Designing a minibinder against a Thermincola cell wall hydrolase/autolysin

The surface that the binder covers on this Thermincola cell wall hydrolase/autolysin is part helix and part loop. The helical part presents a tyrosine, a methionine and arginines, while the loops carry a phenylalanine among polar and charged side chains.

The target sequence, possibly a single domain of the protein, is: MWVVGVIFLLSICRIGLNKYREYAWQEEMYHRGIKNKVIVIDPGHGGADPGAMVGSLKEADINLSLARELKKELEGTGAKAVLTREDKGPLVPEKKMSYVQWMENLRRRREFALEEKGHILISIHGNANNSKQASGGIVYYTQFNKNNMRLASNIQEQLNLYWGADNDMLEKGLSVIAWDKMPSVLVEAGFLTNPRDRKVLSSYAGRKKLARAIAVGIKQYCDGLPEQ

The starting binder, 92 residues long, is: MEEKKKKIIKIAKELAAMLVEELRKKGKNEQADYVEMLAEILANSSDETLKDDLIDFIASAQEAMEVIGSKNPKMPAMTEQLEKLFNILRDN

The predicted pose of the binder on its target:
């Protein structure tokens, strides 16, 4: 019956449309300019996972607050910015997670970026060290996407200017950014264990300026992409 | 491509064996089980999933090597096998 033939043709057209949409998403991802880019911001930790703690200060809360300021700064550039979480908690259960469940939570952060048709993934963290002298921002990257190093370099430069630091960006196989689907980095914005850094990270004014520095780095990355 | 996949699986199995042994020595049995699981997934990957499964395995190996520690006597051997996998990934 010709009805079966029509269903088959519609299936072929759907496959072709999906391939075209994938191509267009890839083209926009690597096209010069921050306007219309979808930047997915991942505030690290959350819920039952506070991240690093100094007294009652939780990394997870700082990460969310900084990510919200970064979203505001990026939207001012003409980008779209979306957070992987909008509140204190991840989507996972409240009880202690097994290792597999923890890895699944990290994978879900990446899946969210794909679902949002993201062009760049930025994971936001606060750092900690046994030495209270360790300070400033550090950007982590992987080599799985060829643009990761340049994205990391632009953000690291702005973090160094903001903190008056000379930290190097570092290659590290962090699961949340360990993929090739889009340029992805993890930003350790400052050290919670360092008293100066903690004062900045704990203040609205400090987080606002730090978020602006990160946003400038992202914009500089986008401005360096090829025209077409 | 079939030869490349067989090479990947061989290297990954050798690396996973070292990682699992060292992780279990540190009492990290859930992480060791995860490394084993990713190695098995990679060994059964299709041509379409091979790259993604390889990336997942490499990332889990890097995390395991952080836990095992840079002073471990097997770290040079584990590093060598990891670099082989990175080189294969880059050639694509």
């Amino acid at each position: 019956m010709w009805v079966v033939g029509v269903i088959f043709l519609l299936s072929i057209c759907r496959i072709g449309l999906n391939k075209y949409r994938e191509y267009a998403w890839q083209e926009e991802m690597y096209h010069r300019g921050i306007k219309n880019k979808v930047i997915v911001i991942d505030p690290g930790h959350g819920g039952a996972d506070p991240g690093a703690m100094v007294g009652s200060l939780k990394e997870a809360d700082i990460n969310l607050s900084l990510a919200r300021e970064l979203k505001k700064e990026l939207e001012g550039t003409g980008a779209k910015a979306v957070l992987t979480r909008e509140d204190k908690g991840p989507l996972v259960p409240e009880k202690k997670m097994s290792y597999v469940q923890w890895m699944e939570n990290l994978r879900r952060r990446r899946e969210f970026a794909l679902e949002e048709k993201g062009h760049i993934l930025i994971s936001i963290h606060g750092n900690a060290n046994n030495s209270k002298q360790a300070s400033g921002g550090i950007v982590y990257y992987t080599q799985f996407n060829k643009n990761n190093m340049r994205l990391a370099s632009n953000i690291q430069e702005q973090l160094n200017l903001y903190w008056g630091a000379d930290n190097d960006m570092l290659e590290k196989g962090l699961s949340v950014i360990a993929w090739d689907k889009m340029p992805s980095v993890l930003v350790e914005a400052g050290f919670l264990t360092n008293p100066r850094d903690r004062k900045v990270l704990s203040s609205y004014a400090g987080r606002k300026k730090l978020a602006r520095a990160i946003a400038v780095g992202i914009k500089q990355y986008c401005d360096g992409l090829p025209e077409q | 491509m079939e030869e490349k996949k067989k090479k990947i699986i061989k290297i990954a199995k050798e690396l996973a064996a070292m990682l699992v042994e060292e992780l279990r020595k540190k009492g990290k049995n859930e992480q060791a089980d995860y490394v084993e699981m990713l190695a098995e997934i990679l060994a059964n990957s299709s041509d379409e999933t091979l790259k993604d499964d390889l990336i997942d395995f490499i990332a889990s190996a890097q995390e395991a090597m952080e836990v095992i520690g840079s002073k471990n006597p097997k770290m040079p051997a584990m590093t060598e096998q990891l670099e082989k996998l990175f080189n294969i990934l880059r050639d694509n």

Binder helix 2 lies against target Tyr99 and Met103, helix 3 meets target Arg110 and the loops, and helix 4 joins it around target Phe144. Each mutant is made from the best binder so far, the incumbent, and compared with it. All structures and changes in binding here come from prediction, not measurement.

Glu30Tyr, in helix 2, makes predicted binding much weaker. The glutamate rests against target Tyr99 and hydrogen-bonds to its backbone. A bulky ring may be unable to replace that bond, though the mutant cannot be placed reliably enough to tell.

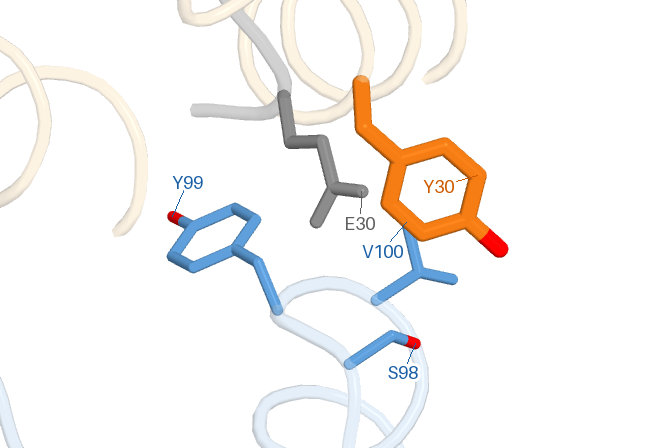
Glu30Tyr near target Tyr99, with the old side chain gray, the new one orange and target residues blue. These views use one predicted model apiece and draw its polar contacts as dashes; some don't hold up in repeat predictions, and the text doesn't count them.

With Glu63Ile, in helix 3, predicted affinity is far lower. The glutamate only grazes target Tyr99, Met103 and the loop from Gly173 to Ser175. These light contacts do not explain the loss, and the mutant's position is uncertain.

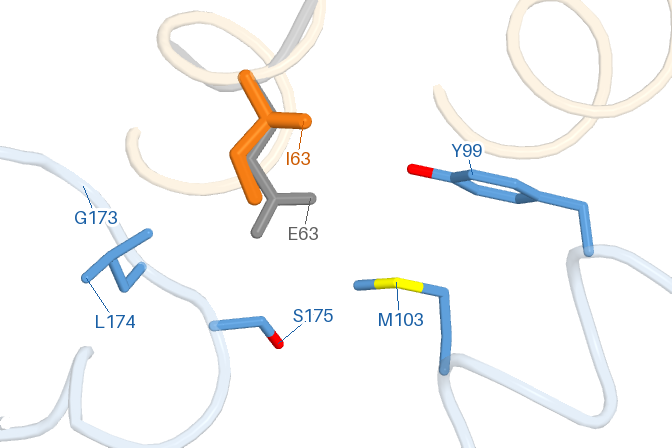
Glu63Ile, laid onto the earlier pose, near target Met103 and Leu174.

Gln31Met/Asp56Glu leaves computed binding about the same. In helix 2, methionine lies against target Tyr99 as glutamine did. In helix 3, the longer acid trades a salt bridge with target Arg110 for one with Arg107, and binder Ala59 gains contact with target Phe144 and Leu174. Neither mutation is kept.

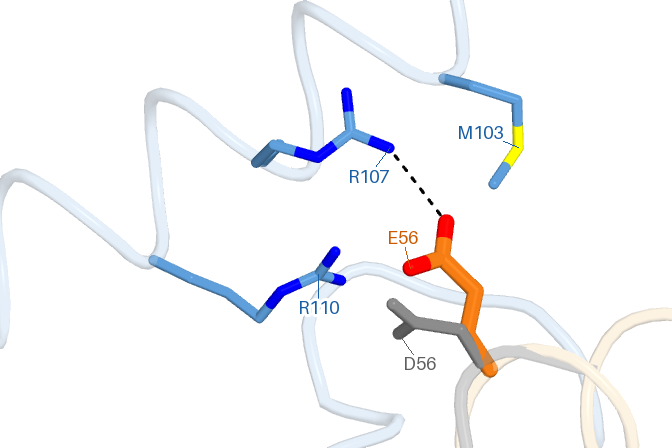
Asp56Glu beside target Arg107 and Arg110.

Ile55Lys is expected to hurt badly. The isoleucine, in helix 3, sits against target Phe144 and Asp180. Lysine might seem a partner for that aspartate, but no dependable complex emerges, which suggests that nonpolar cover for the ring matters more.

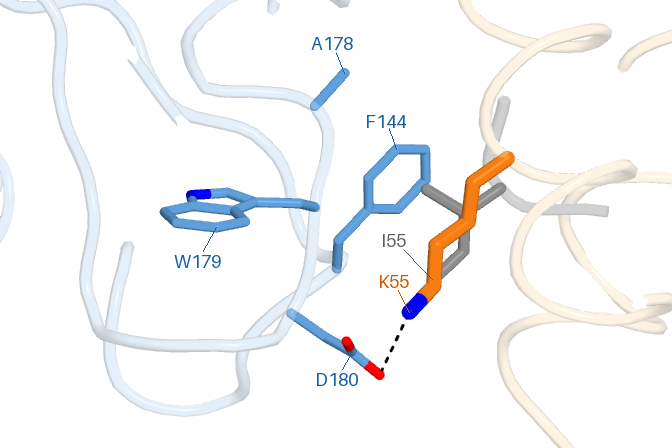
Ile55Lys beside target Phe144 and Asp180.

Computed binding goes down with Gln62Arg. This helix 3 position stays against target Gly173 and gains a salt bridge to target Glu171, while binder Glu63 gains a hydrogen bond to target Ser175. These apparently favorable contacts leave the decline unexplained.

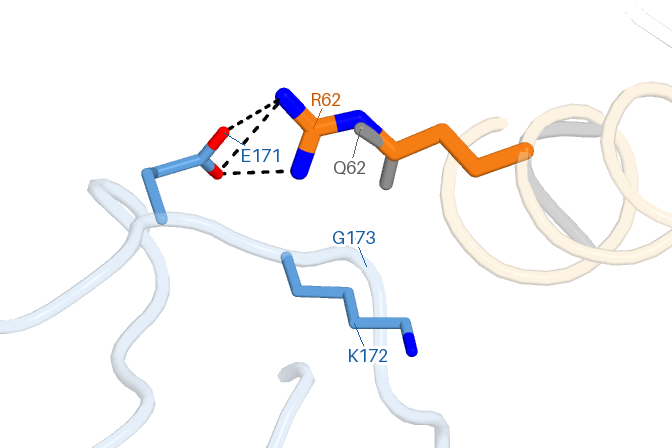
Gln62Arg near target Glu171 and Gly173, with the old binder laid onto the new pose.

Glu66Thr makes little difference to predicted affinity and is not kept. The helix 3 glutamate only brushes target Lys172, and threonine finds no lasting partner, so there is probably little to lose.

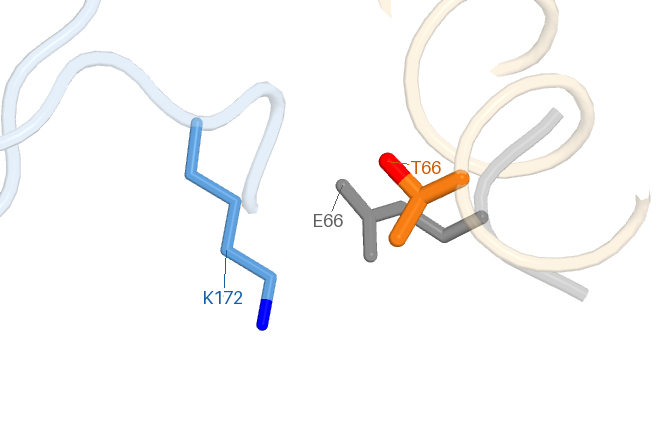
Glu66Thr near target Lys172.

For Glu63Ala/Phe86Met, predicted binding is essentially unchanged. Binder Ala63 and Ala59 settle against target Leu174, but in helix 4 methionine gives up most of the phenylalanine's contact with target Phe144. Binder Tyr34 also loses its hydrogen bond to target Arg107, and binder Asp56 its bridge to target Arg110. Gains and losses may cancel, and the incumbent stays.

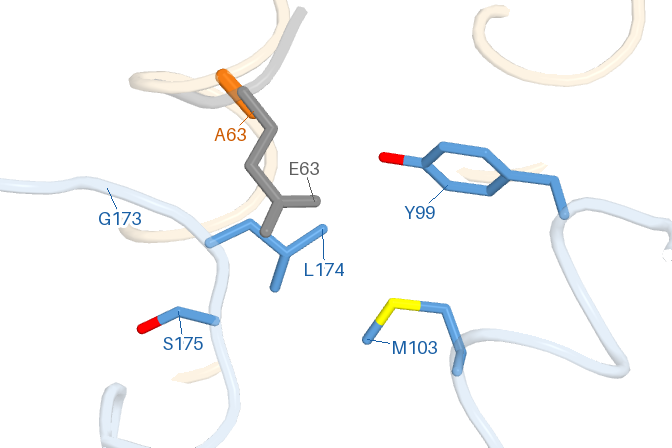
Glu63Ala near target Leu174.

Glu63Phe lowers predicted affinity. A large ring replaces an acid that skims target Met103 and Leu174, among others. Crowding is plausible, but there is no trustworthy model of the complex to confirm it.

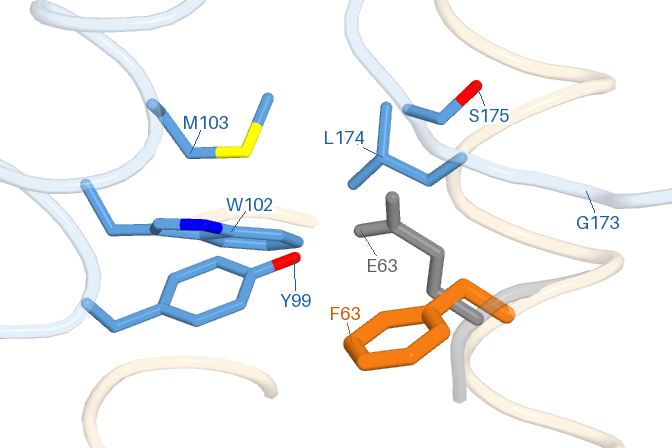
Glu63Phe near target Tyr99, Trp102, Met103 and Leu174.

With Tyr34Leu/Glu63Lys, computed binding goes down sharply. The helix 2 tyrosine lies against target Tyr99 and Met103 and hydrogen-bonds to Arg107. Leucine cannot make that bond, and lysine reverses the charge at binder position 63. The mutant's placement is unreliable, and neither change can be blamed alone.

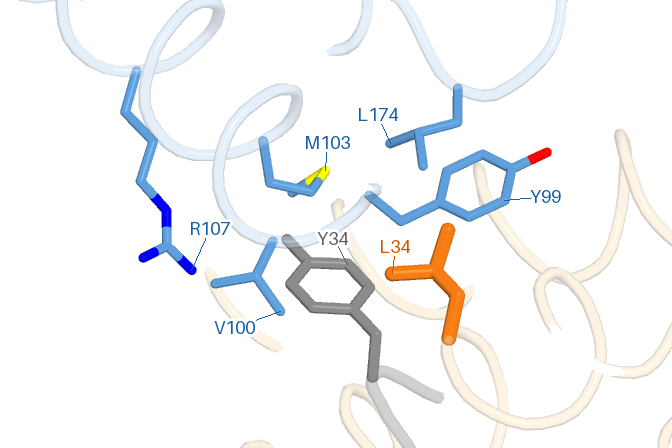
Tyr34Leu beside target Tyr99, Met103 and Arg107.

Asp56Glu by itself makes predicted binding stronger. Aspartate forms a salt bridge with target Arg110, whereas glutamate engages both Arg107 and Arg110, presumably because its extra methylene lends reach. This mutant becomes the incumbent. In hindsight, Gln31Met may have masked the benefit earlier.

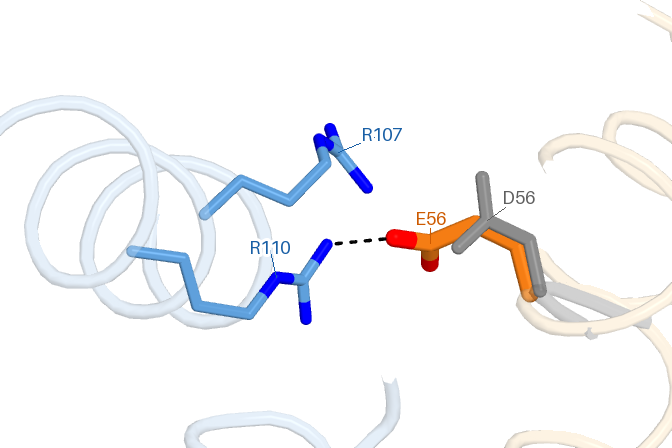
Asp56Glu with target Arg107 and Arg110.

Predicted affinity is much lower for Glu30Ala/Tyr34His. Alanine loses the hydrogen bond to the backbone of target Tyr99 and scarcely reaches that residue. Histidine still meets target Tyr99 and Met103 but lacks the bond to Arg107. Either loss could matter, and keeping a ring there is apparently not enough.

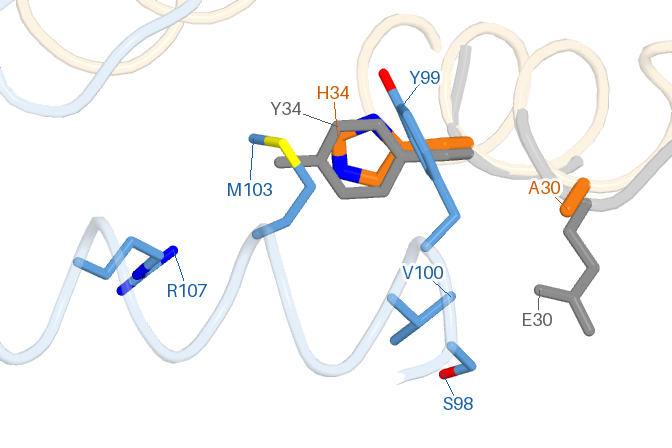
Glu30Ala/Tyr34His near target Tyr99, Met103 and Arg107.

Gln31Ile is expected to hurt greatly. In this incumbent, the glutamine both touches and hydrogen-bonds to target Tyr99. Isoleucine keeps only the packing, and the binder shifts. Since methionine was tolerated alongside Asp56Glu relative to the starting design, branching near the backbone may add to the cost of the lost bond.

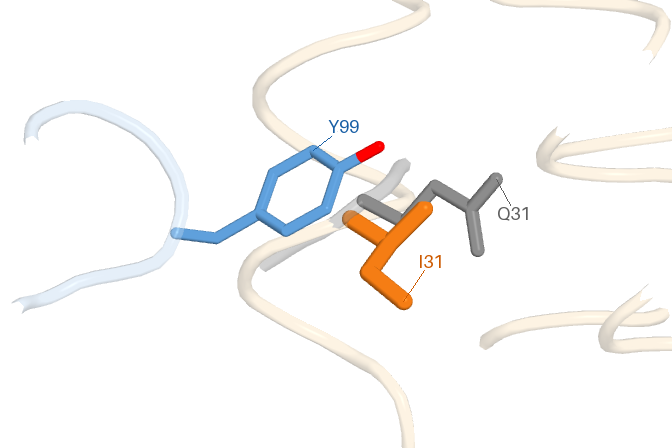
Gln31Ile beside target Tyr99.

Computed binding goes up with Glu83Tyr, in helix 4. Neither side chain holds a steady contact with the target in this comparison, so the contacts offer no explanation. The tyrosine joins Glu56 in the incumbent.

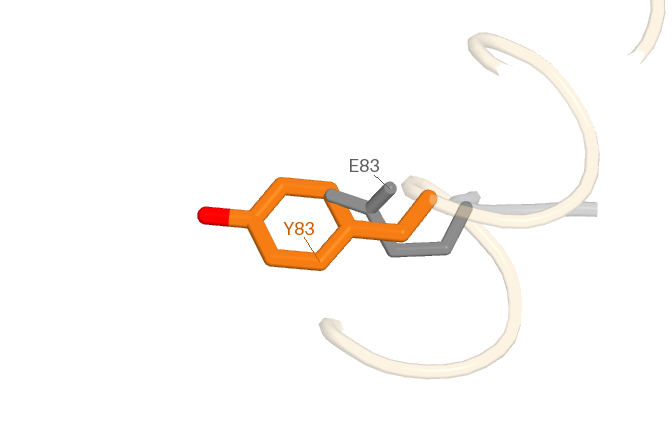
Glu83Tyr, with no target residue close enough to be drawn.

Gln62Arg/Thr79Val makes predicted binding much stronger and is carried forward. Arginine turns a hydrogen bond with target Glu171 into a salt bridge and lies along Lys172 as well as Gly173. Position 79, in helix 4, has no persistent target contact before or after. Binder Ile55 gains packing against target Ala178 and Trp179, although binder Leu89 leaves target Phe144 and binder Lys51 nears the like charge of target Lys181.

Arginine made the same bridge earlier, when predicted affinity fell, so the bridge alone cannot be the reason. The gain may depend on Val79, on the Glu56 and Tyr83 now in the binder, or on their combination with Arg62.

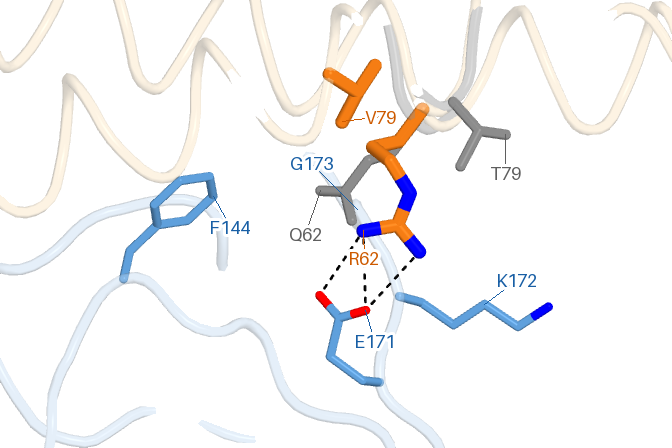
Gln62Arg/Thr79Val with target Phe144, Glu171, Lys172 and Gly173.

Predicted affinity holds roughly level with Glu63Gln, which is not kept. The glutamate now hydrogen-bonds to the backbone of target Ser175, and glutamine bonds to that of Gly173 instead. The charge itself therefore seems dispensable.

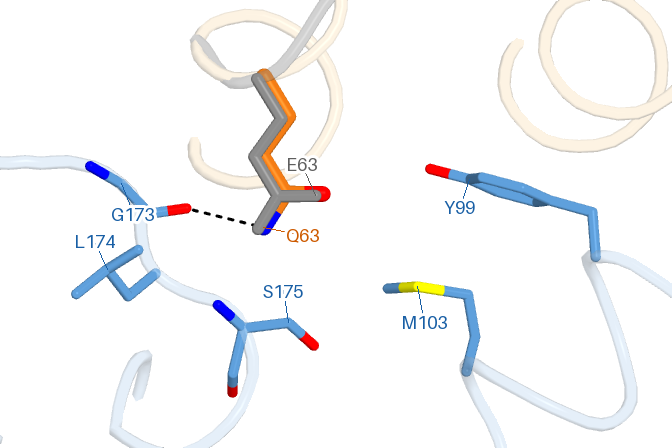
Glu63Gln near target Gly173 and Ser175.

Ser46Pro/Tyr83Glu sends computed binding far down. In the current incumbent, Tyr83 rests on target Gln143 and Phe144 and hydrogen-bonds to Glu171, and returning to glutamate removes all of this. That is a likely cause, but proline, although it makes no stable target contact, could also distort its binder loop.

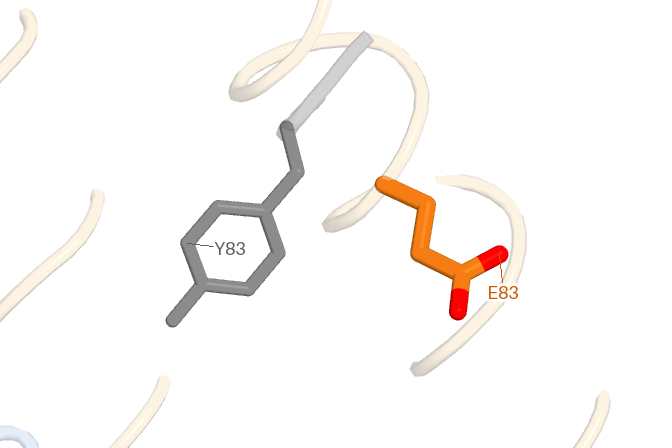
Tyr83Glu, with the old binder laid onto the new pose and no target residue near enough to draw.

With Tyr34Asp, predicted binding is far weaker. Aspartate touches and hydrogen-bonds to target Tyr99 but loses Met103 and Arg107, probably because it is too short. Binder Ile55 also loses target Ala178 and Trp179. New contacts, including a backbone hydrogen bond between binder Ala59 and target Leu174, do not compensate.

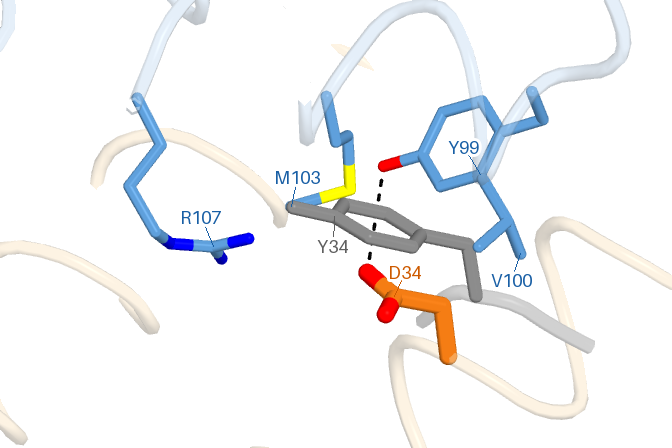
Tyr34Asp near target Tyr99, Met103 and Arg107.

The best design overall carries Asp56Glu/Gln62Arg/Thr79Val/Glu83Tyr. Its predicted affinity is much higher than that of the starting binder, and its interface is modelled with confidence.

Its sequence is: MEEKKKKIIKIAKELAAMLVEELRKKGKNEQADYVEMLAEILANSSDETLKDDLIEFIASAREAMEVIGSKNPKMPAMVEQLYKLFNILRDN

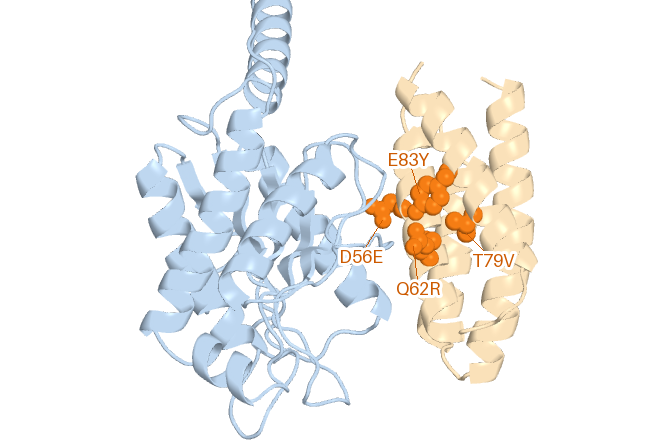
The final complex, with the target pale blue, the binder pale orange and side chains that differ from the start as orange spheres.

Against the target's helical part, the predictions favor side chains that combine packing with hydrogen bonding: binder Glu30 and Gln31 at target Tyr99, and binder Tyr34 spanning target Tyr99, Met103 and Arg107. They also favor an acid at binder position 56 long enough to reach both target Arg107 and Arg110.

Against the loops, they favor nonpolar and aromatic cover for target Phe144, supplied by binder Ile55, Ile58, Tyr83 and Phe86. Binder Arg62 pairs with target Glu171, but is favored only in the tested company of binder Glu56, Val79 and Tyr83. Binder position 63 accepts glutamate or glutamine, and alanine in the pairing tried.

The predictions argue against bulky nonpolar residues at binder position 63, lysine at 55, tyrosine at 30, isoleucine at 31 and smaller replacements for Tyr34. They favor preserving the contacts around target Tyr99 and Phe144, and judging each new salt bridge in the design that carries it.